The target was a DUF86 domain-containing protein from Thermomicrobia.

Target sequence: MSADRDRRYLQYIREAIGLIERRTRGGRDAFLQDLDVQDAVLWRLQTLAEATGKLSEELNRRHPEIRWRAVPETISGTCQAWVSRDCD

Starting minibinder sequence: DEEEEEEEREREAPRKFAILLYSFLRKITKKKKKLKEKKKKIKKKIKSEEEKEELIEIKIIEEFEALVEPLEEFRKQLRKFLKAQKKKKKQ

Predicted complex (target, then binder):
Amino acid sequence: MSADRDRRYLQYIREAIGLIERRTRGGRDAFLQDLDVQDAVLWRLQTLAEATGKLSEELNRRHPEIRWRAVPETISGTCQAWVSRDCD
Amino acid sequence: DEEEEEEEREREAPRKFAILLYSFLRKITKKKKKLKEKKKKIKKKIKSEEEKEELIEIKIIEEFEALVEPLEEFRKQLRKFLKAQKKKKKQ
């Protein structure tokens, strides 16, 4: 149960990273001009952070050099920064 | 001209955030490539000795590991950015 759930979340995380790579492949200027791409990337980062937070403690212990909490903590702050910028 | 400078500052914040975001996203790709090259040697050794199911987890963790260092760097840059935005709004 836990291992099967971990695999599904890890697969989602891999897919999210792949999409981010594809969506930034067009270059810096294209990314800066395309608000839809920026929003899509931010959404994927948010869901990636949620998936990371749901990974089991057993998985975390198997990979102790990874700072598991850094991902959801930082991405949550990124979402807050984006929302605050838009609300101004 | 003060009005022109204020308009430029207002446009600068969204652009600067997007620049920071893009830089972070590109660093993930670069780190992923570096880790993938390093772990090719490890994966080759594991295949000669053992478990293909463990290789699946290792591959996915490799991609996740590529996030961590760029993300922590982005967090520091983001804190500086948000501090600067608060100071500008008070002015």

All structures and outcomes described here were computed, not measured.

## Mutant 1

Substituting binder alanine 18 to histidine, leucine 25 to tryptophan and glutamate 72 to glutamine signalled a possible large affinity loss against the starting design, which remained the reference. No reliable complex emerged. Leu25 had nestled among target Ile20, Thr24, Phe31 and Val41, where tryptophan may have been too bulky.

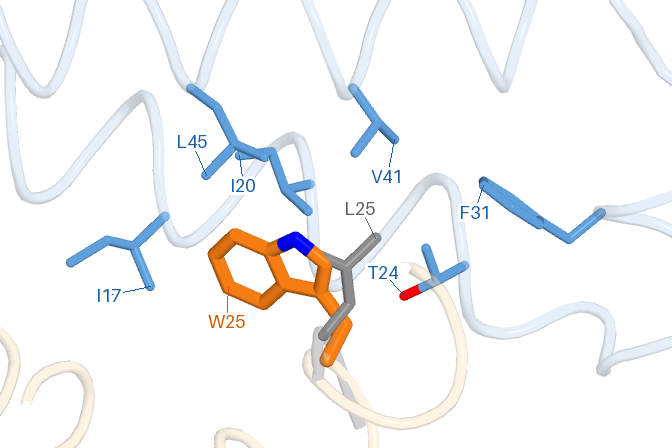
Leucine 25 to tryptophan near target Ile20, Phe31 and Val41, with the old side chain gray, the new orange and target residues blue. Only one of the repeated predictions is pictured each time, with dashes for its possible hydrogen bonds; some don't hold up in repeat predictions, and the text doesn't count them.

## Mutant 2

Checked computationally, phenylalanine 17 to tyrosine, tyrosine 22 to phenylalanine, phenylalanine 24 to aspartate and glutamate 72 to leucine looked like a severe downgrade. The binder could not be placed reliably. Plausible costs were introducing charge beside target Leu45, which Phe24 had touched, and removing the salt bridge to target Arg67.

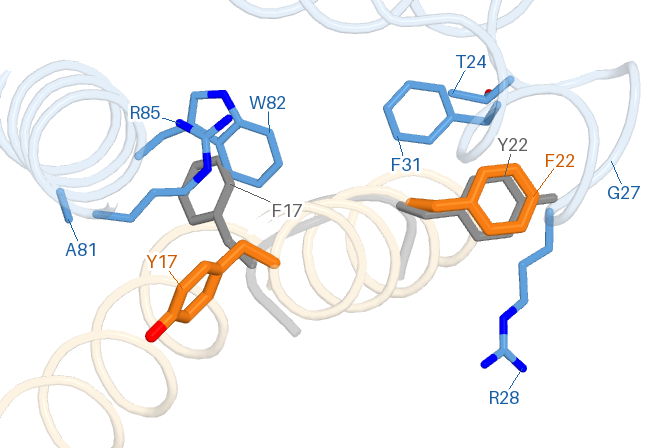
Tyrosine 22 to phenylalanine and phenylalanine 17 to tyrosine, with target Arg28, Phe31 and Trp82.

## Mutant 3

On this prediction, tyrosine 22 to tryptophan, lysine 32 to arginine, isoleucine 60 to leucine and isoleucine 61 to methionine strengthened binding, giving a new reference. Trp22 still covered target Thr24, Gly27, Arg28 and Phe31, though without tyrosine's backbone hydrogen bond. Arg32, Leu60 and Met61 additionally reached target Ile17, Gln11 and Leu59, respectively. Broader packing probably helped, but no substitution was isolated.

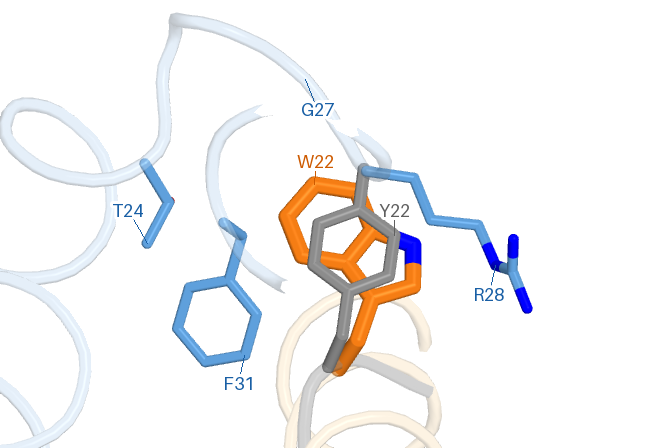
Tyrosine 22 to tryptophan, with target Thr24, Gly27, Arg28 and Phe31.

## Mutant 4

Relative to the reference, tryptophan 22 to tyrosine, methionine 61 to tryptophan, glutamate 72 to aspartate and leucine 78 to proline made a far poorer predicted binder. No dependable binding mode was found. Proline may have disrupted the binder's second helix, and Trp61 may have crowded target Leu10 and Trp68.

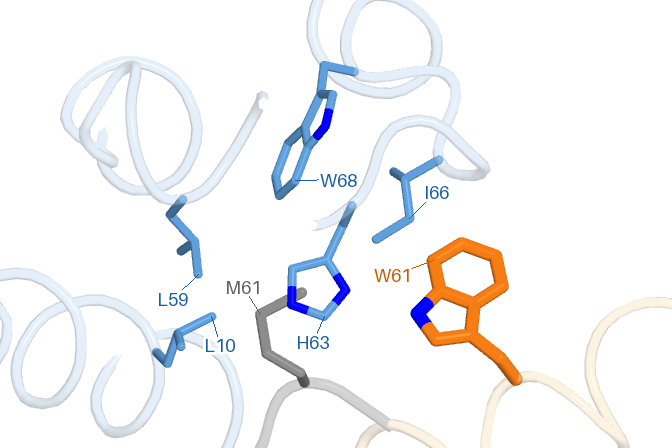
Methionine 61 to tryptophan, overlaid on the reference pose beside target Leu10, His63 and Trp68.

## Mutant 5

The mutant combining alanine 18 to leucine, glutamate 57 to aspartate, glutamate 63 to leucine and arginine 75 to alanine looked much worse in the model. Leu18 gained packing against target Phe31, Leu32, Gln38 and Trp82. However, binder positions 57 and 63 lost their salt bridges to target Arg62 and Arg14, which may have outweighed it.

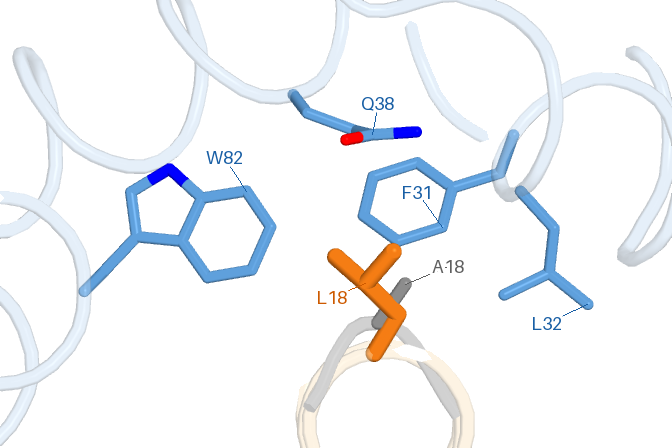
Alanine 18 to leucine, with target Phe31, Leu32, Gln38 and Trp82.

## Mutant 6

Phenylalanine 64 to leucine with leucine 71 to valine was flagged for a predicted affinity loss. Phe64 had contacted target Leu10, Ile13, Thr52, Ile66, Trp68 and Val71, of which leucine retained only Ile13 and Trp68. Binder position 71 kept its partners, so an underfilled pocket around position 64 seemed the likelier cause.

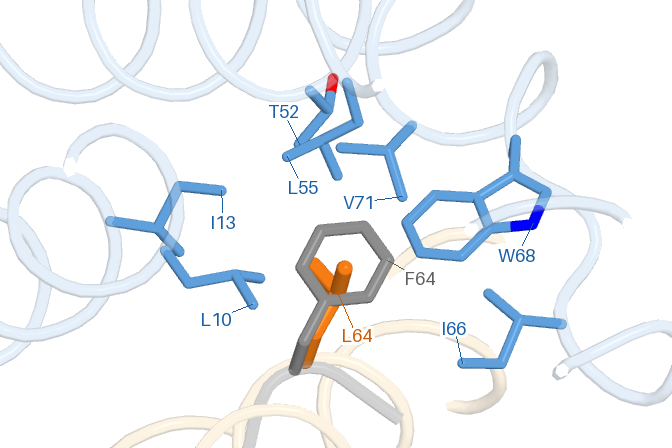
Phenylalanine 64 to leucine, with target Ile13, Thr52 and Trp68.

## Mutant 7

In silico, threonine 29 to isoleucine with phenylalanine 81 to leucine appeared to make little difference, and the reference stood. Ile29 still lay against target Glu21 without threonine's hydrogen bond, while Leu81 lost contact with target Ala81. Neither interaction seemed essential.

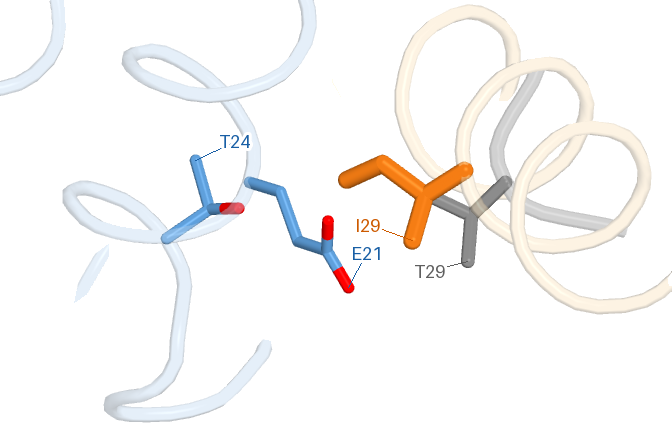
Threonine 29 to isoleucine, with target Glu21 and Thr24.

## Mutant 8

Threonine 29 to isoleucine with lysine 39 to glutamate was predicted to strengthen binding, and both were carried forward. Ile29 behaved as before. Glu39 grazed target Arg14, whereas lysine had no steady partner. Comparison with mutant 7 suggested that either the charge reversal helped near this arginine, or Leu81 had masked a benefit of Ile29.

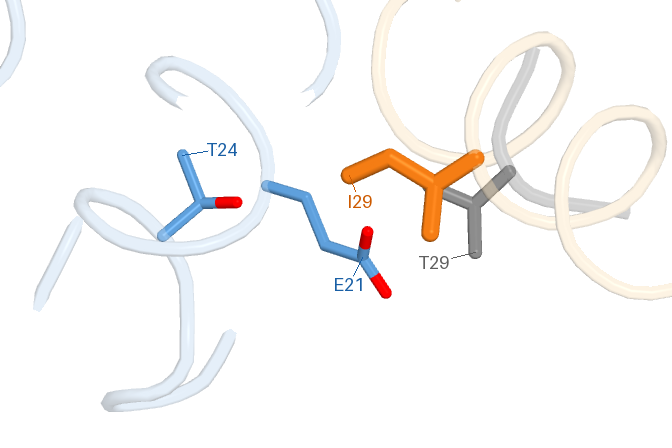
Threonine 29 to isoleucine beside target Glu21 and Thr24.

## Mutant 9

Against the reference, glutamate 7 to lysine, proline 14 to leucine, alanine 18 to leucine and leucine 71 to valine gave a better predicted binder, which replaced it. Leu14 and Leu18 both reached target Trp82, and Leu18 packed against target Phe31 and Gln38, which alanine had only brushed. This added nonpolar coverage may have helped. Lys7 made no steady contact, and binder Val71 stayed against target Val71 and Thr74.

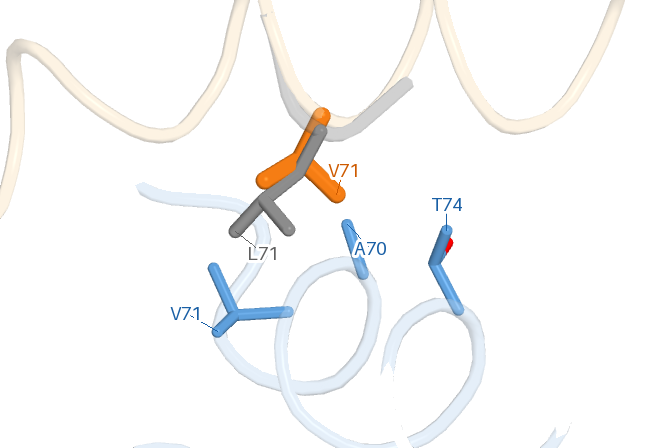
Leucine 71 to valine, with target Ala70, Val71 and Thr74.

## Mutant 10

The mutant carrying leucine 14 to glycine, tryptophan 22 to tyrosine, arginine 32 to tyrosine and leucine 60 to glutamine was modelled as a worse binder. Gly14 lost target Trp82, Tyr22 lost target Thr24, and Tyr32 gave up the salt bridge to target Glu21. New hydrogen bonds from Tyr22 and Gln60 to the target backbone apparently did not compensate.

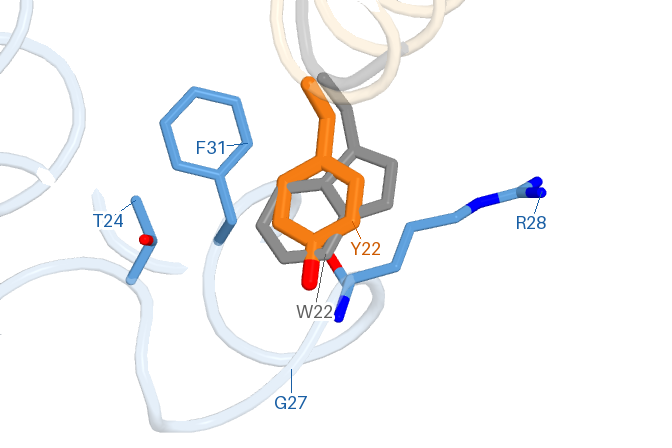
Tryptophan 22 to tyrosine, with target Thr24, Arg28 and Phe31.

## Mutant 11

Phenylalanine 24 to leucine with valine 71 to glutamine pointed to a large loss of predicted affinity. Leu24 no longer reached target Leu45. Gln71 hydrogen-bonded to target Thr74 but brought a polar amide beside target Val71. Either change could have weakened this largely nonpolar patch.

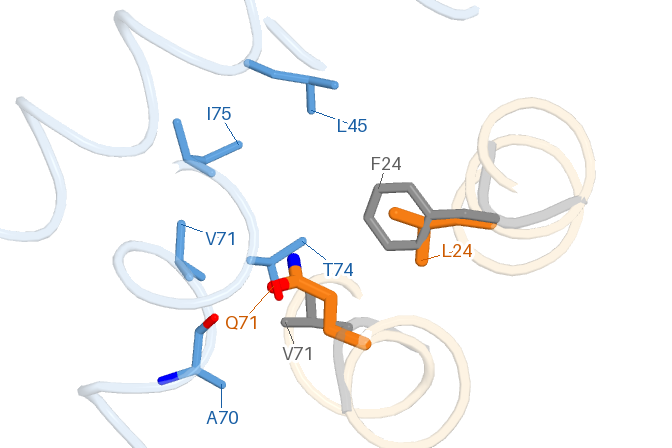
Valine 71 to glutamine and phenylalanine 24 to leucine, with target Leu45, Val71 and Thr74.

## Mutant 12

When modelled, tryptophan 22 to tyrosine, glutamate 63 to leucine and arginine 75 to lysine looked like a major step back. Tyr22 again lost target Thr24, while Lys75 preserved arginine's contacts. Leu63 touched target Arg14 and Ile17 but could form no salt bridge. Mutant 5 had shared that substitution, suggesting that pairing with target Arg14 mattered.

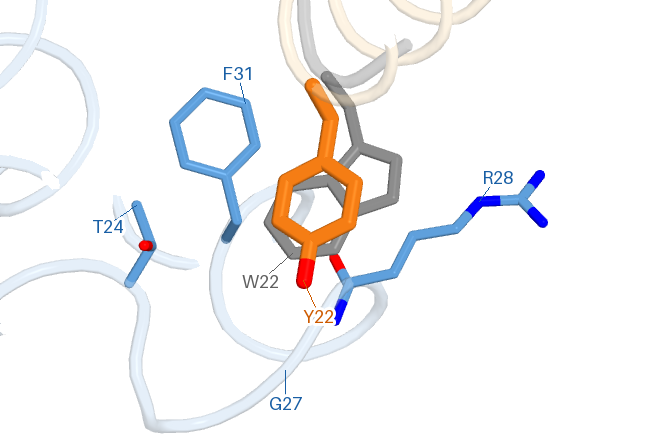
Tryptophan 22 to tyrosine beside target Gly27, Arg28 and Phe31.

## Mutant 13

By this prediction, lysine 36 to leucine, glutamate 57 to aspartate and valine 71 to alanine made binding stronger, and the mutant became the reference. Asp57 formed a salt bridge with target Arg7, where glutamate had lacked a steady partner. Ala71 kept valine's contacts and added a backbone hydrogen bond to target Thr74, while binder Arg75 paired with target Glu73, perhaps reflecting a closer approach. Leu36 had no stable target contact.

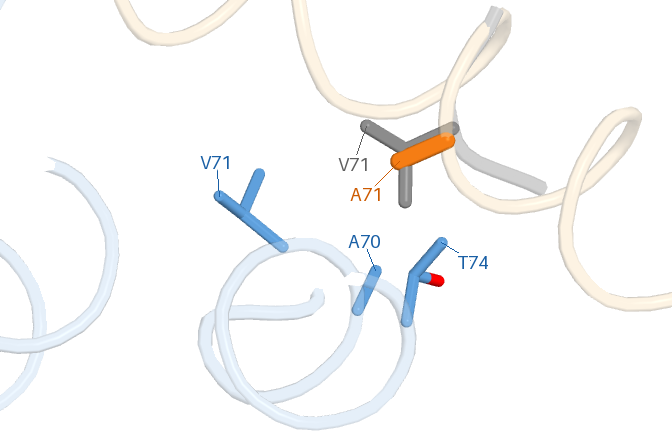
Valine 71 to alanine, with target Ala70, Val71 and Thr74.

## Mutant 14

Compared with the reference, leucine 14 to tyrosine, arginine 32 to valine, isoleucine 56 to asparagine and phenylalanine 64 to lysine yielded a far weaker computed binder. No trustworthy complex was obtained. Placing a charge in the hydrophobic pocket around target Ile13 and Trp68 was a likely, though unisolated, cause.

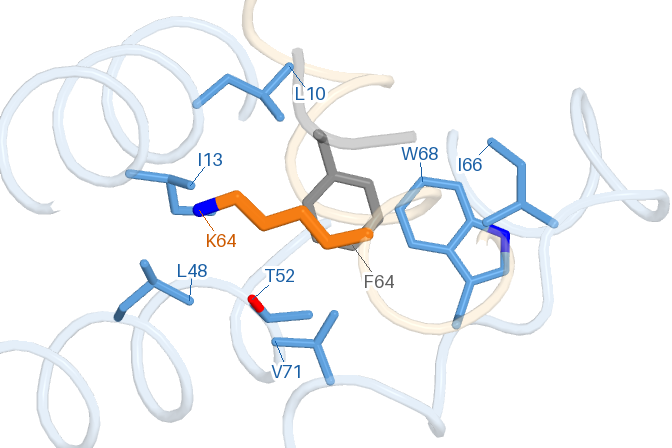
Phenylalanine 64 to lysine, overlaid on the reference pose beside target Ile13, Thr52 and Trp68.

## Mutant 15

The mutant with arginine 15 to tryptophan, leucine 18 to histidine and leucine 78 to glutamine looked neither better nor worse in prediction and was not retained. Trp15 removed a like charge near target Arg28. His18 traded packing on target Phe31 and Leu32 for a hydrogen bond to target Gln38, and Gln78 bonded to target Thr78 and Trp82. Gains and losses may have cancelled.

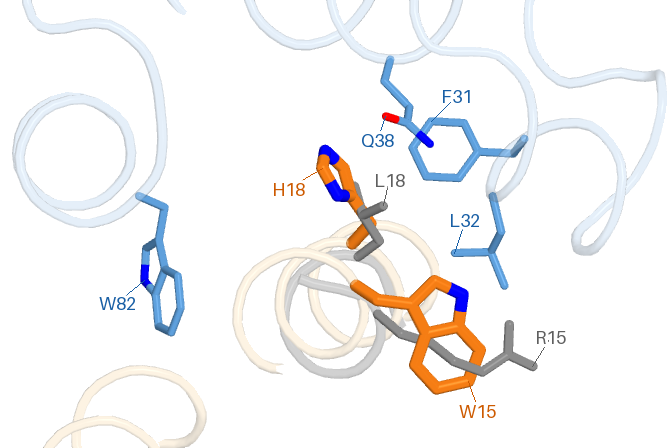
Leucine 18 to histidine and arginine 15 to tryptophan, with target Phe31, Leu32 and Gln38.

## Mutant 16

Isoleucine 29 to threonine, glutamate 72 to aspartate, phenylalanine 74 to tryptophan and leucine 78 to isoleucine indicated a drop in predicted affinity. The shorter Asp72 kept its salt bridge to target Arg67 but lost target Ala70, and Ile78 lost target Thr78. Binder Arg75 also parted from target Glu73. Thr29 and Trp74 found no new partners that might have offset these losses.

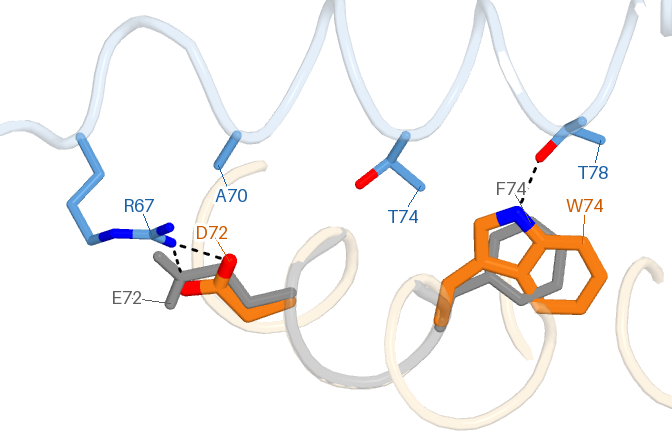
Phenylalanine 74 to tryptophan and glutamate 72 to aspartate, with target Arg67, Ala70, Thr74 and Thr78.

## The resulting design

Mutant 13 was the best design overall, with a confidently modelled interface and far better predicted binding than the start.

Final sequence: DEEEEEKEREREALRKFLILLWSFLRKIIKKRKKLLEKEKKIKKKIKSEEEKEELIDIKLMEEFEALVEPAEEFRKQLRKFLKAQKKKKKQ

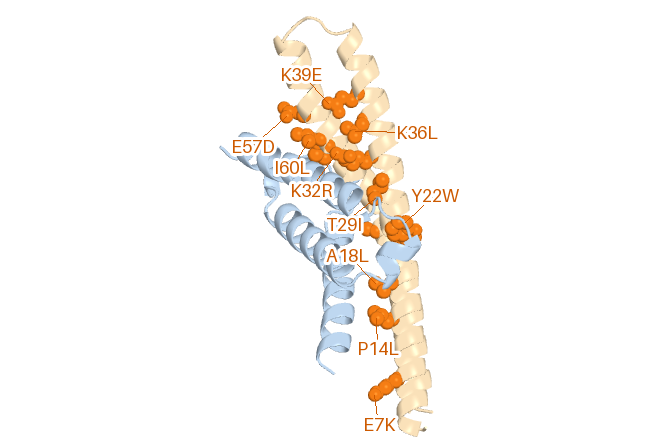
The final complex, with the target pale blue, the binder pale orange and side chains differing from the start as orange spheres.

Although substitutions were always tested in groups, the predictions favored broad hydrophobic packing from both binder helices. On the first, they favored Trp22 and Leu25 around target Phe31, leucines at 14 and 18, and retention of Phe24. On the second, they favored aromatic Phe64 in the pocket by target Ile13 and Trp68, supported by Leu60 and Met61, with a small nonpolar residue at 71. Acidic Glu39, Asp57, Glu63 and Glu72 complemented target Arg7, Arg14 and Arg67.

Polar residues at binder positions 18 and 78 were tolerated when they found hydrogen-bond partners. The predictions disfavored mutants that shrank or charged Phe24 or Phe64, enlarged Leu25 or Met61 to tryptophan, replaced Glu63 or Glu72, or put proline in the second helix.